The starting design was a 117-residue nanobody set against a DUF4440 domain-containing protein from Ensifer. Every structure and every effect on binding described here was computed, not measured.

Target sequence: MPRMRPIPAIGQARGVSSPGARDVSAVLALVARVEETQWLRDVDGFVSLLAPQAVWTTAFGRQIVGAPAIHAFTAAVLPNLFRDFQALYDVERITFLHADVVAVNVRQIPVDAEGNRRPGEDEGRPLYILRRHDGAWRIVVAQNTTHQNEKIAAQQRAVDEATSGETQAHE

Starting nanobody sequence: QVQLQESGGGLVQAGGSLRLSCAASGSISSNYIMGWYRQAPGKQRELVAVIGNDKTRYADSVKGRFTISRDNAKNTVYLQMDSLRPEDTAVYYCNAYETGDPYGMYWGQGTQVTVSS

Here is the predicted structure of the unmutated complex.
């Protein structure tokens, strides 16, 4: 079954004009192209979305500076990523920091060949900073982040148990 | 909303060839990743081949024997299957995947391919 894509939250920094639909659509299209390049194992296509001096920080804290270094890293990693499945990239938030600069919060959801979320796989929460130059949006800074679902779920259960006790005390 | 219609499945002797077709209906663009997956009895569904605008990706087990192609004017994707082996026996599913809005994976009903010894 098709999965409906969530509608991202759209905002802007103080003093920045409200974004137009065309700008929002272009930002969403860039993230869709990132996802596509990962699915197709298209290293050149992925790196073409980056500024020449882009800085990419992996989920494990390794900082990779410049499109050539990111290309070499991606070429080593991407061919074996997501074996028989891919990750879906849902845009959760777009914040216009300037007319030509946006921050994009993404949810990377690992899925199987049927498009169902893979149980036990951690989601990603990358942040992308995009800049528009000469009519094209490109990633200038990226920070990958792993959402550690098991640790978060355990913490939430502990909070829920404490809150449920308080709720029962008030009932 | 995308609907997919497979055709071209059937029974073939080992070493033979088949060509699968998948026609997509509805609004579909060259931005869709089209592809073929297969599921043999008792196994999980697995990727066979996918094609984007001009990039392809194949499962290792079919490289050199299968060729995926698309005709964007007809909204149709093809799988040319050569040098067929009994282990290629499966239900073959067409898939369309759009990374834009609306998002989703669309599946055909599947077509049986049977390769006899």
């Amino acid at each position: 079954m098709p999965r409906m894509r969530p509608i991202p939250a759209i905002g802007q920094a103080r003093g920045v004009s409200s974004p137009g639909a065309r700008d929002v659509s272009a930002v969403l299209a860039l993230v869709a192209r990132v996802e596509e390049t990962q699915w197709l194992r298209d290293v050149d296509g992925f790196v073409s979305l980056l500024a020449p001096q882009a800085v990419w920080t992996t989920a494990f804290g390794r900082q990779i500076v410049g499109a050539p270094a990111i290309h070499a890293f991606t070429a080593a990693v991407l061919p074996n990523l997501f074996r028989d499945f891919q990750a879906l990239y849902d845009v959760e938030r777009i914040t216009f920091l300037h007319a030509d600069v946006v921050a994009v919060n993404v949810r990377q959801i690992p899925v199987d060949a049927e498009g169902n979320r893979r149980p036990g796989e951690d989601e990603g929460r990358p942040l992308y900073i995009l800049r528009r130059h000469d009519g094209a949006w490109r990633i200038v800074v990226a920070q990958n982040t792993t959402h550690q679902n098991e640790k978060i779920a355990a913490q939430q259960r502990a909070v829920d148990e404490a809150t449920s006790g308080e709720t029962q005390a008030h009932e | 909303q995308v609907q997919l219609q497979e055709s071209g499945g059937g029974l073939v002797q080992a070493g033979g060839s088949l060509r699968l077709s998948c026609a997509a209906s509805g609004s579909i663009s060259s931005n869709y990743i089209m592809g073929w997956y297969r599921q043999a009895p008792g196994k999980q569904r697995e990727l066979v081949a996918v094609i984007g605008n001009d990039k392809t990706r194949y499962a290792d087990s079919v490289k050199g024997r299968f060729t995926i192609s698309r005709d964007n004017a007809k909204n149709t994707v093809y799988l040319q299957m050569d040098s067929l082996r009994p282990e290629d026996t499966a239900v073959y599913y067409c898939n369309a995947y759009e990374t834009g809005d609306p998002y989703g994976m669309y599946w055909g009903q599947g077509t049986q391919v049977t390769v006899s010894s």

Residues are numbered sequentially along each chain, without an antibody numbering scheme. The nanobody rested I33 of CDR1 and V50 of CDR2 on a target helix bearing E36, W39 and L40. Its CDR3 reached from that helix to a target strand and the N-terminal segment, while framework residues Y37, R45 and W107 lay against the target loop at A113 and E114. Each round tested a variant of the best design so far, called the working design.

Round 1 combined two CDR3 replacements, D101A and P102S. The aspartate had only grazed target R5, and the proline target M4. The variant ranked far worse and could not be placed on the target with confidence. Such faint contacts did not explain the result, and neither replacement could be blamed alone.

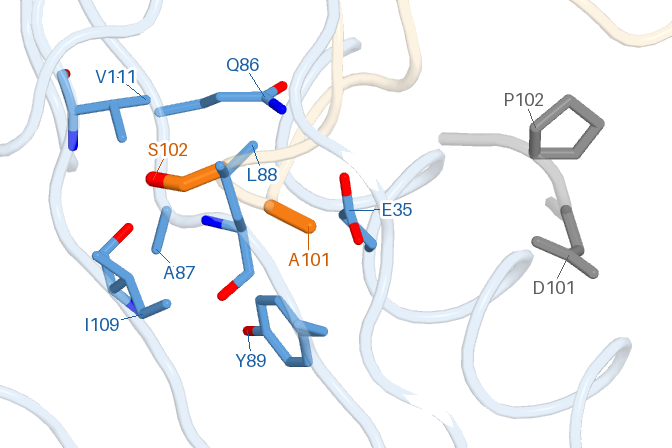
D101A and P102S laid onto the earlier pose with target E35, Q86, L88 and Y89, showing old side chains in gray, new ones in orange and target residues in blue. In every panel, a dashed line is a polar contact in that particular model; the description keeps to bonds found in a majority of the models.

Round 2 paired V50W in CDR2 with Y103Q in CDR3. The valine had rested on target W39, while the tyrosine brushed target P2, R3 and M4. This pair ranked far worse, with no reliable pose. Tryptophan may have been too large for the valine's space, or the tyrosine ring may have been missed.

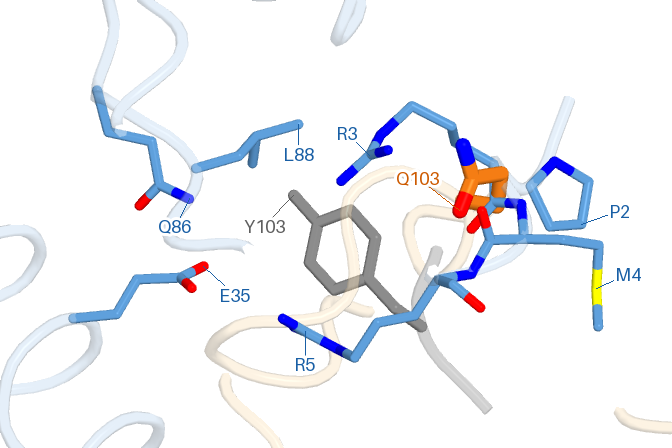
Y103Q laid onto the earlier pose, with target P2, R3, M4 and R5.

In round 3, K55R changed a CDR2 lysine lying against target D42, and G104I changed a CDR3 glycine that skimmed target P2 and R3. The design ranked far worse, and its position was uncertain. Arginine preserved the positive charge, so a loop stiffened by the branched isoleucine was a plausible but unproven cause.

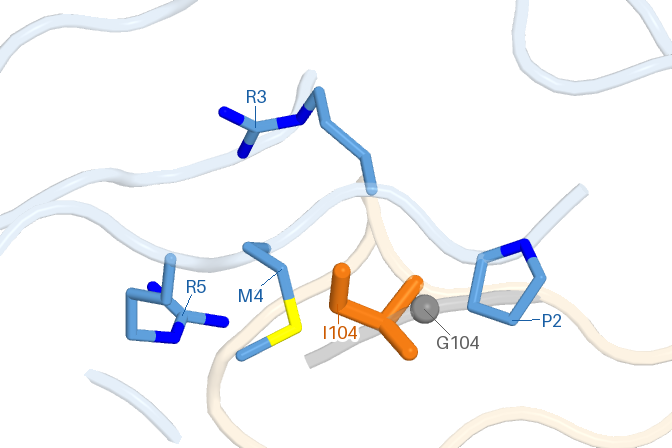
G104I laid onto the earlier pose, with target P2, R3, M4 and R5.

Round 4 tested Y97R in CDR3. The tyrosine had hydrogen-bonded to target E35 and Q86 and packed against Q86 and L88. The variant ranked better and became the working design. The arginine formed a salt bridge with target E35 and lay against W39, while nanobody T99 lost its contact with E35. Pairing with the glutamate's charge probably outweighed both the lost contacts and the closeness of the target's positive R5.

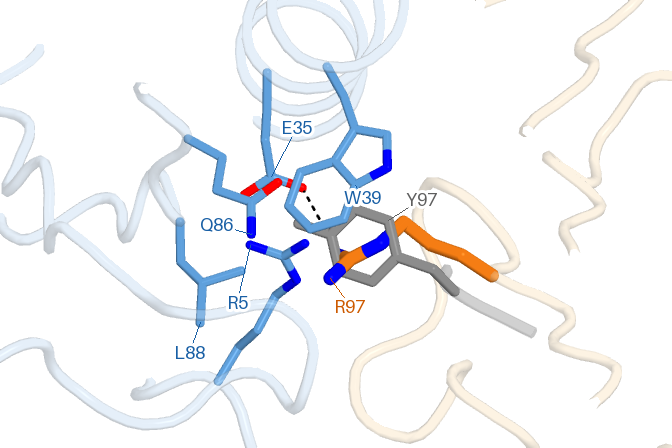
Y97R with target R5, E35, W39, Q86 and L88.

Round 5 tried P102S alone, at a CDR3 proline that now packed against target R5. It ranked better and was carried forward. The serine touched target M4, and its neighbors formed backbone-to-backbone hydrogen bonds, nanobody D101 with target R5 and nanobody Y103 with target R3. Y103 also traded contact with target M4 for L88. Removing proline's ring probably freed the loop to align with the target's N-terminal segment. The contrast with round 1 could reflect either D101A there or the presence of R97 here.

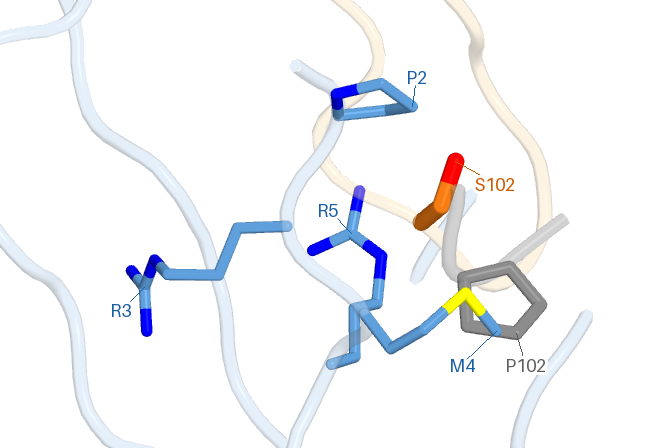
P102S with target P2, R3, M4 and R5.

Round 6 joined I51W in CDR2 to Y106A in CDR3, where the old residues made only glancing contact with target L40 and P2, respectively. The pair ranked worse. Neither new residue touched the target consistently, although nanobody N53 gained a hydrogen bond to target E36. The cost may have lain within the nanobody, since position 51 usually helps support CDR2.

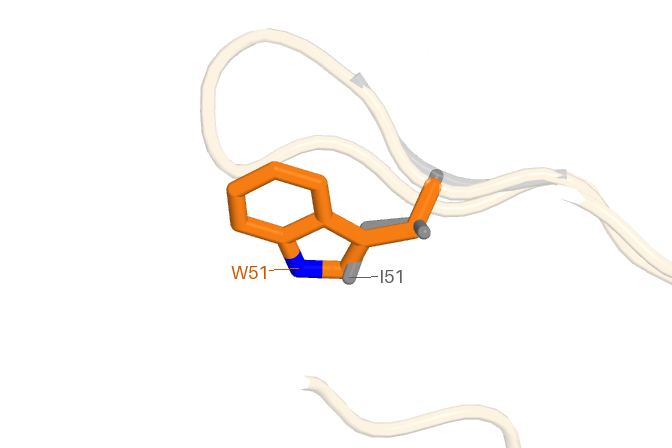
I51W, with no target residue close enough to be drawn.

Round 7 introduced G52E in CDR2 and R97S in CDR3. The glycine had grazed target L40, and the arginine had paired with target E35 and leaned on W39. The result ranked far worse and had no dependable pose. Serine could not supply the salt bridge, and the new glutamate may also have been unwelcome near the target's acidic helix.

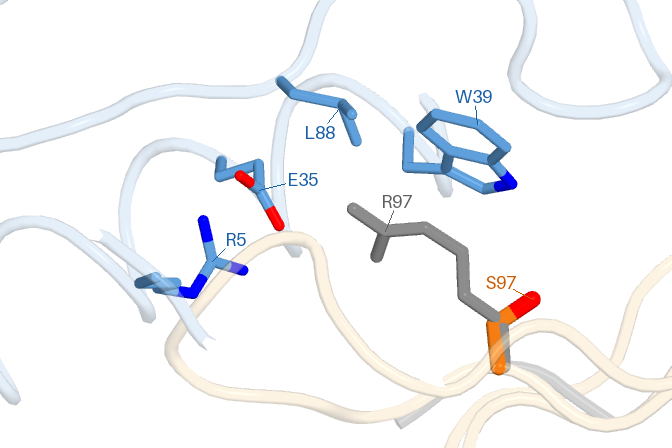
R97S laid onto the earlier pose, with target R5, E35, W39 and L88.

In round 8, G104D altered the CDR3 glycine that lightly touched target P2. The variant ranked about the same and was not adopted. The aspartate packed against P2 and hydrogen-bonded to the backbone of target R3, but nanobody Y103 lost its packing on target D90. Gain and loss may have cancelled. Evidently this position could accept a side chain.

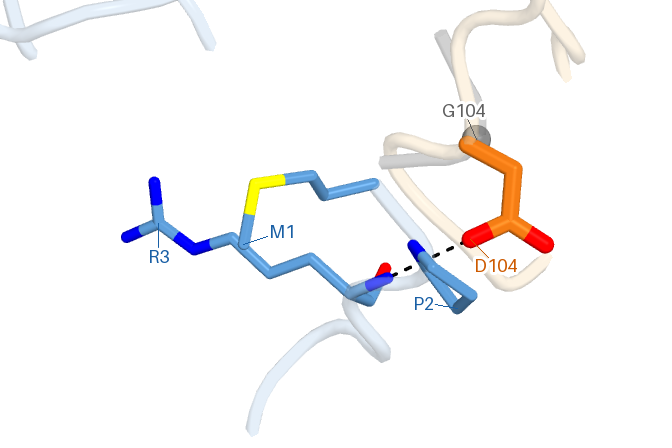
G104D with target M1, P2 and R3.

Round 9 made the CDR1 replacement I33Y, where isoleucine sat against target E36, W39 and L40. This design ranked far worse. The tyrosine still met E36 and L40 but no longer W39, and nanobody V50 gained contact with L40. A long, flat ring probably fitted this part of the helix less well than a compact aliphatic side chain.

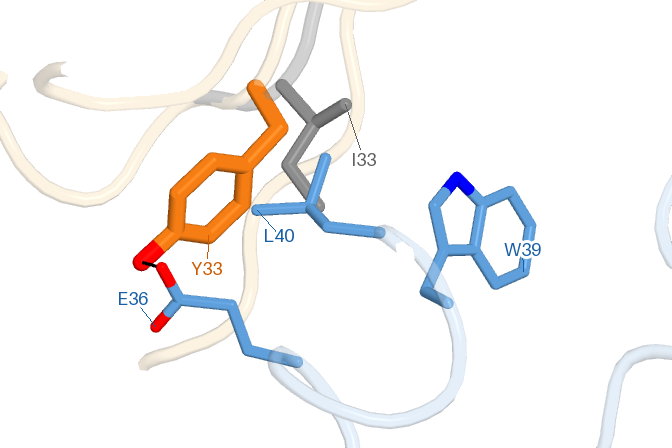
I33Y with target E36, W39 and L40.

Round 10 combined R97Y and G104L in CDR3, exchanging the arginine that met target E35 and W39 and the glycine beside target P2. The combination ranked far worse, and no trustworthy pose emerged. Losing the salt bridge probably contributed, but the starting design had found a pose with Y97. Leucine at 104, or a mismatch between Y97 and the altered loop, may therefore have added to the damage.

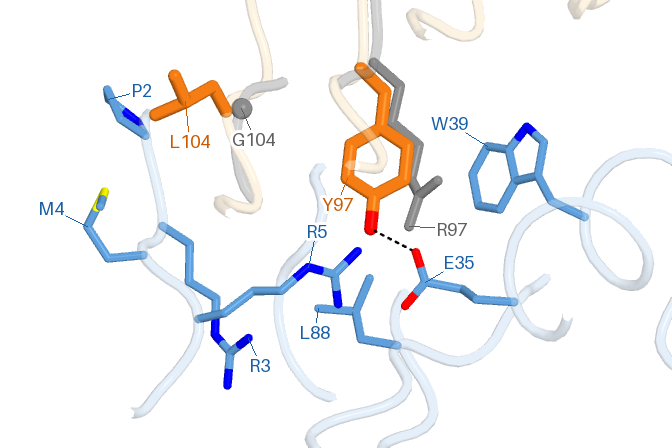
R97Y and G104L with target P2, R3, R5, E35, W39 and L88.

Round 11 tested R57L in CDR2. The arginine had hydrogen-bonded to the backbones of target W39 and R83 and packed on L40 and R41, despite sharing the positive charge of R41. The replacement ranked far worse. Leucine kept the packing but could not make the hydrogen bonds. In CDR3, R97 also lost its salt bridge with target E35, and Y103 its packing on target D90. R57 thus appeared to anchor the wider interface, which mattered more than relieving the charge repulsion.

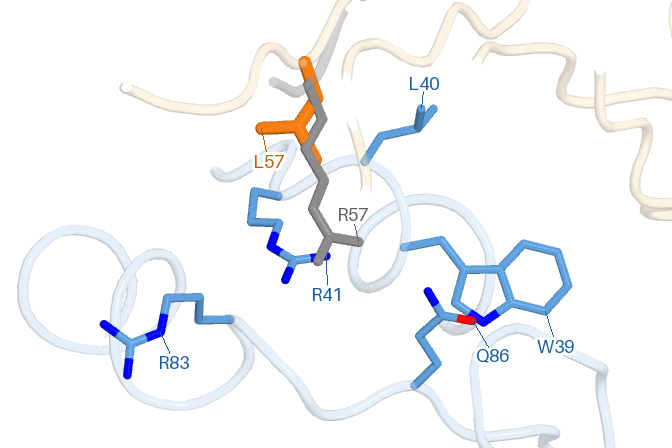
R57L with target W39, L40, R41 and R83.

Round 12 made two CDR2 replacements, G52L and K55L. The glycine had lain at the edge of target L40, and the lysine now formed a salt bridge with target D42. The variant ranked far worse, leaving its placement unresolved. Leucine at 55 removed a complementary charge, and leucine at 52 may have crowded the loop, but the effects could not be separated.

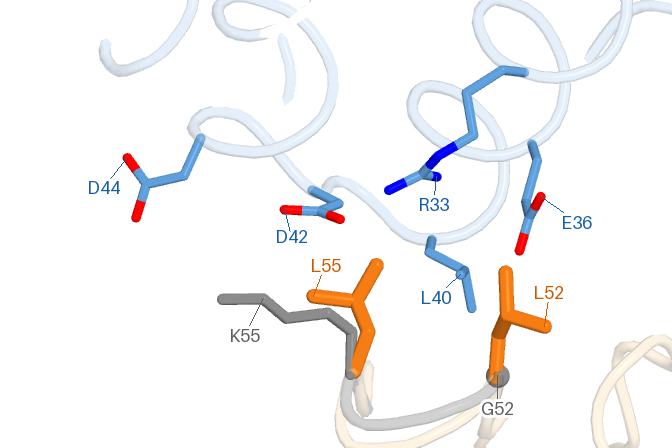
G52L and K55L laid onto the earlier pose, with target E36, L40 and D42.

Round 13 paired R57Q in CDR2 with D101V in CDR3. The arginine had held the backbones of target W39 and R83, while the aspartate's backbone bonded to that of target R5. Together they ranked far worse. Glutamine retained only the packing on target L40 and R41, and valine merely brushed target M4 and R5. Nanobody V50 gained contact with target L40. Glutamine was probably too short to stand in for arginine, though valine may have shared the blame.

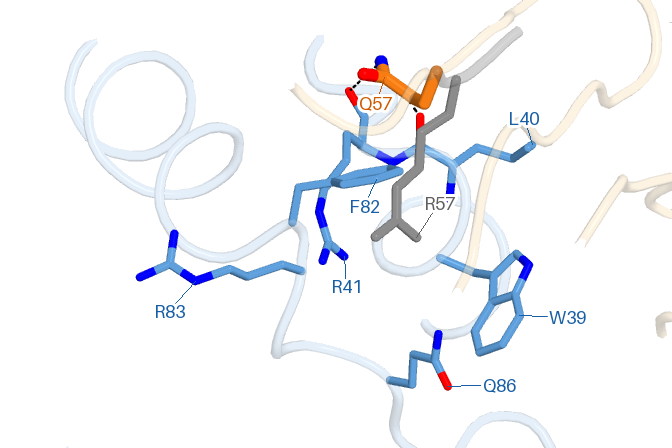
R57Q with target W39, L40, R41 and R83.

Round 14 brought together I51Y in CDR2 and Y103K in CDR3. The isoleucine had scarcely reached target L40. The tyrosine had packed on target R3, R5, L88 and D90, hydrogen-bonding to D90 and, backbone to backbone, to R3. The design ranked far worse. Y51 made no lasting contact, and K103 only skimmed target P2, R3 and R5. Nanobody D101, S102 and W107 lost contacts too, while L47, V50 and R57 settled against target W39. A lysine among target arginines may have loosened CDR3, although the ring at 51 could also have contributed.

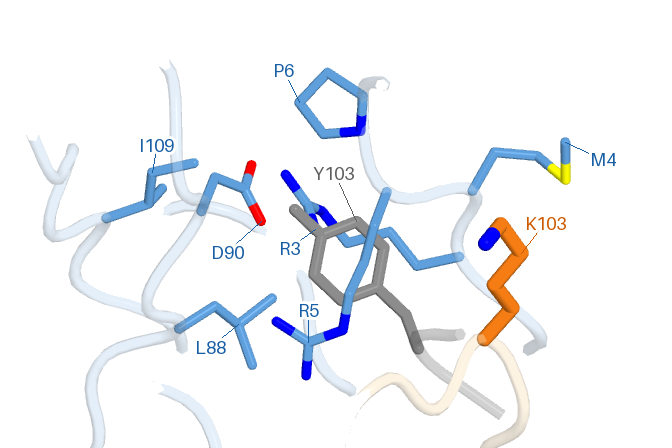
Y103K with target R3, R5, L88 and D90.

Round 15 introduced T99P and D101S in CDR3. The threonine had rested on target E36, and the aspartate had paired its backbone with that of target R5. This variant ranked better and became the working design. Proline packed on target A32 and E36, while serine hydrogen-bonded to target R5 and made a backbone-to-backbone bond with target Y89. Nanobody V50 and K55 gained packing on target L40 as I33 lost it, and N53 gained a backbone hydrogen bond to target E36. Nanobody G100 lost its bond to target R5, and R97 no longer lay near that like charge. Proline may have steadied the loop while serine let it reach the strand, but neither was tested alone.

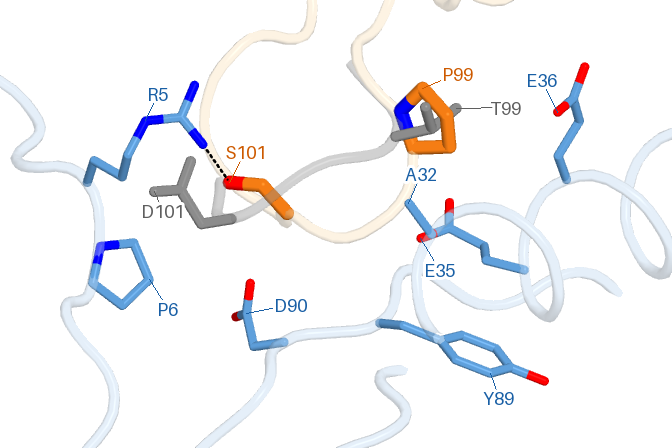
T99P and D101S with target R5, A32, E36 and Y89, the old binder laid onto the new pose.

Round 16 tried I33F, at the CDR1 isoleucine now touching target E36 and W39. It ranked far worse. Phenylalanine kept those contacts and added target L40, and nanobody G100 regained its bond to target R5. However, nanobody K55 left target L40, P99 left target A32, and E98 lost a salt bridge with target R5. Since tyrosine had also fared badly, the likely problem was the aromatic ring displacing neighboring contacts.

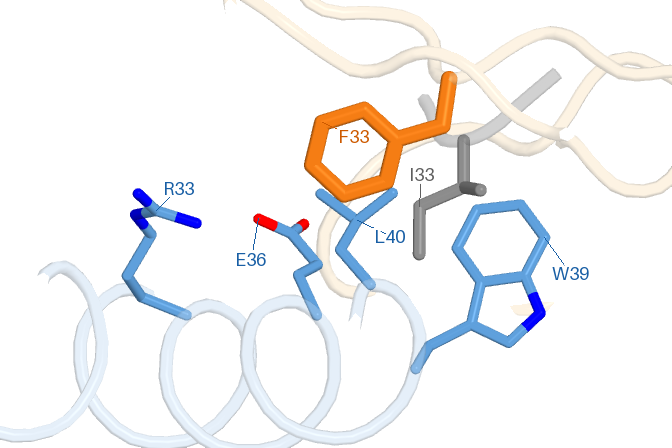
I33F with target E36, W39 and L40.

Round 17 combined R57K in CDR2 with E98L in CDR3. The arginine had bridged the backbones of target W39 and R83, and the glutamate had paired with target R5. The pair ranked far worse. Lysine kept the W39 bond and remained near the like charge of R41, but lost the R83 bond and the packing. Leucine found no stable partner, and nanobody S101 lost its bonds to target R5 and Y89, while S102 left target L88. Either replacement could have been responsible, although lysine, like leucine and glutamine before it, had not reproduced the bridge at 57.

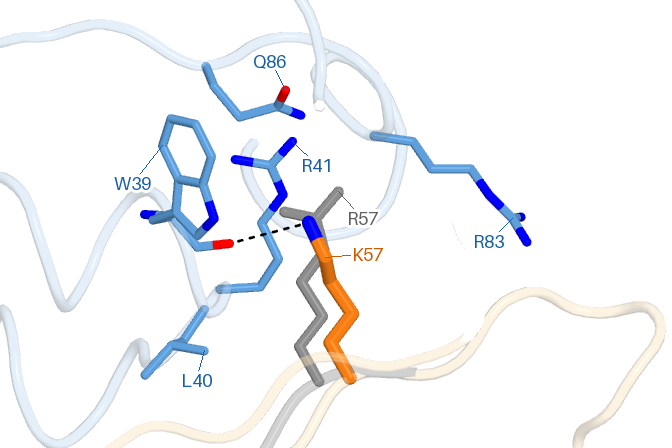
R57K with target W39, L40, R41 and R83.

The best design overall came from round 15. It carried Y97R, T99P, D101S and P102S, all in CDR3, and ranked far better than the start, with a confidently predicted interface.

Final nanobody sequence: QVQLQESGGGLVQAGGSLRLSCAASGSISSNYIMGWYRQAPGKQRELVAVIGNDKTRYADSVKGRFTISRDNAKNTVYLQMDSLRPEDTAVYYCNAREPGSSYGMYWGQGTQVTVSS

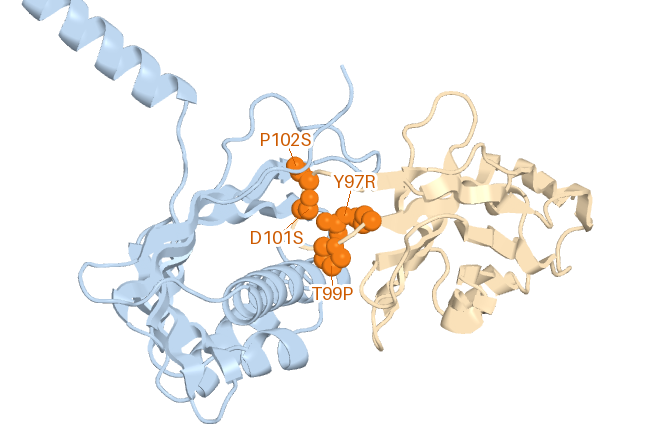
The whole final complex, with the target in pale blue, the nanobody in pale orange and the side chains that differ from the start as orange spheres.

Against this target, the predictions favor an arginine at nanobody position 97 to pair with target E35, and another at 57 to bridge the backbones of target W39 and R83. They favor compact isoleucine at 33, against target E36 and W39. In CDR3, the preferred loop has proline at 99 against the helix and small polar serines at 101 and 102, bonding to target R5, Y89 and D90. Only the serine at 102 earned its place independently. Nanobody E98, paired with target R5, K55 beside target D42 and Y103 on the N-terminal segment also appear worth keeping, though each was changed only alongside another residue.

The predictions most clearly disfavor aromatic rings at 33 and the loss of arginine's hydrogen bonds at 57. With less certainty, because the evidence came from paired replacements, they argue against added bulk at 50 to 52 and large hydrophobic side chains at 104.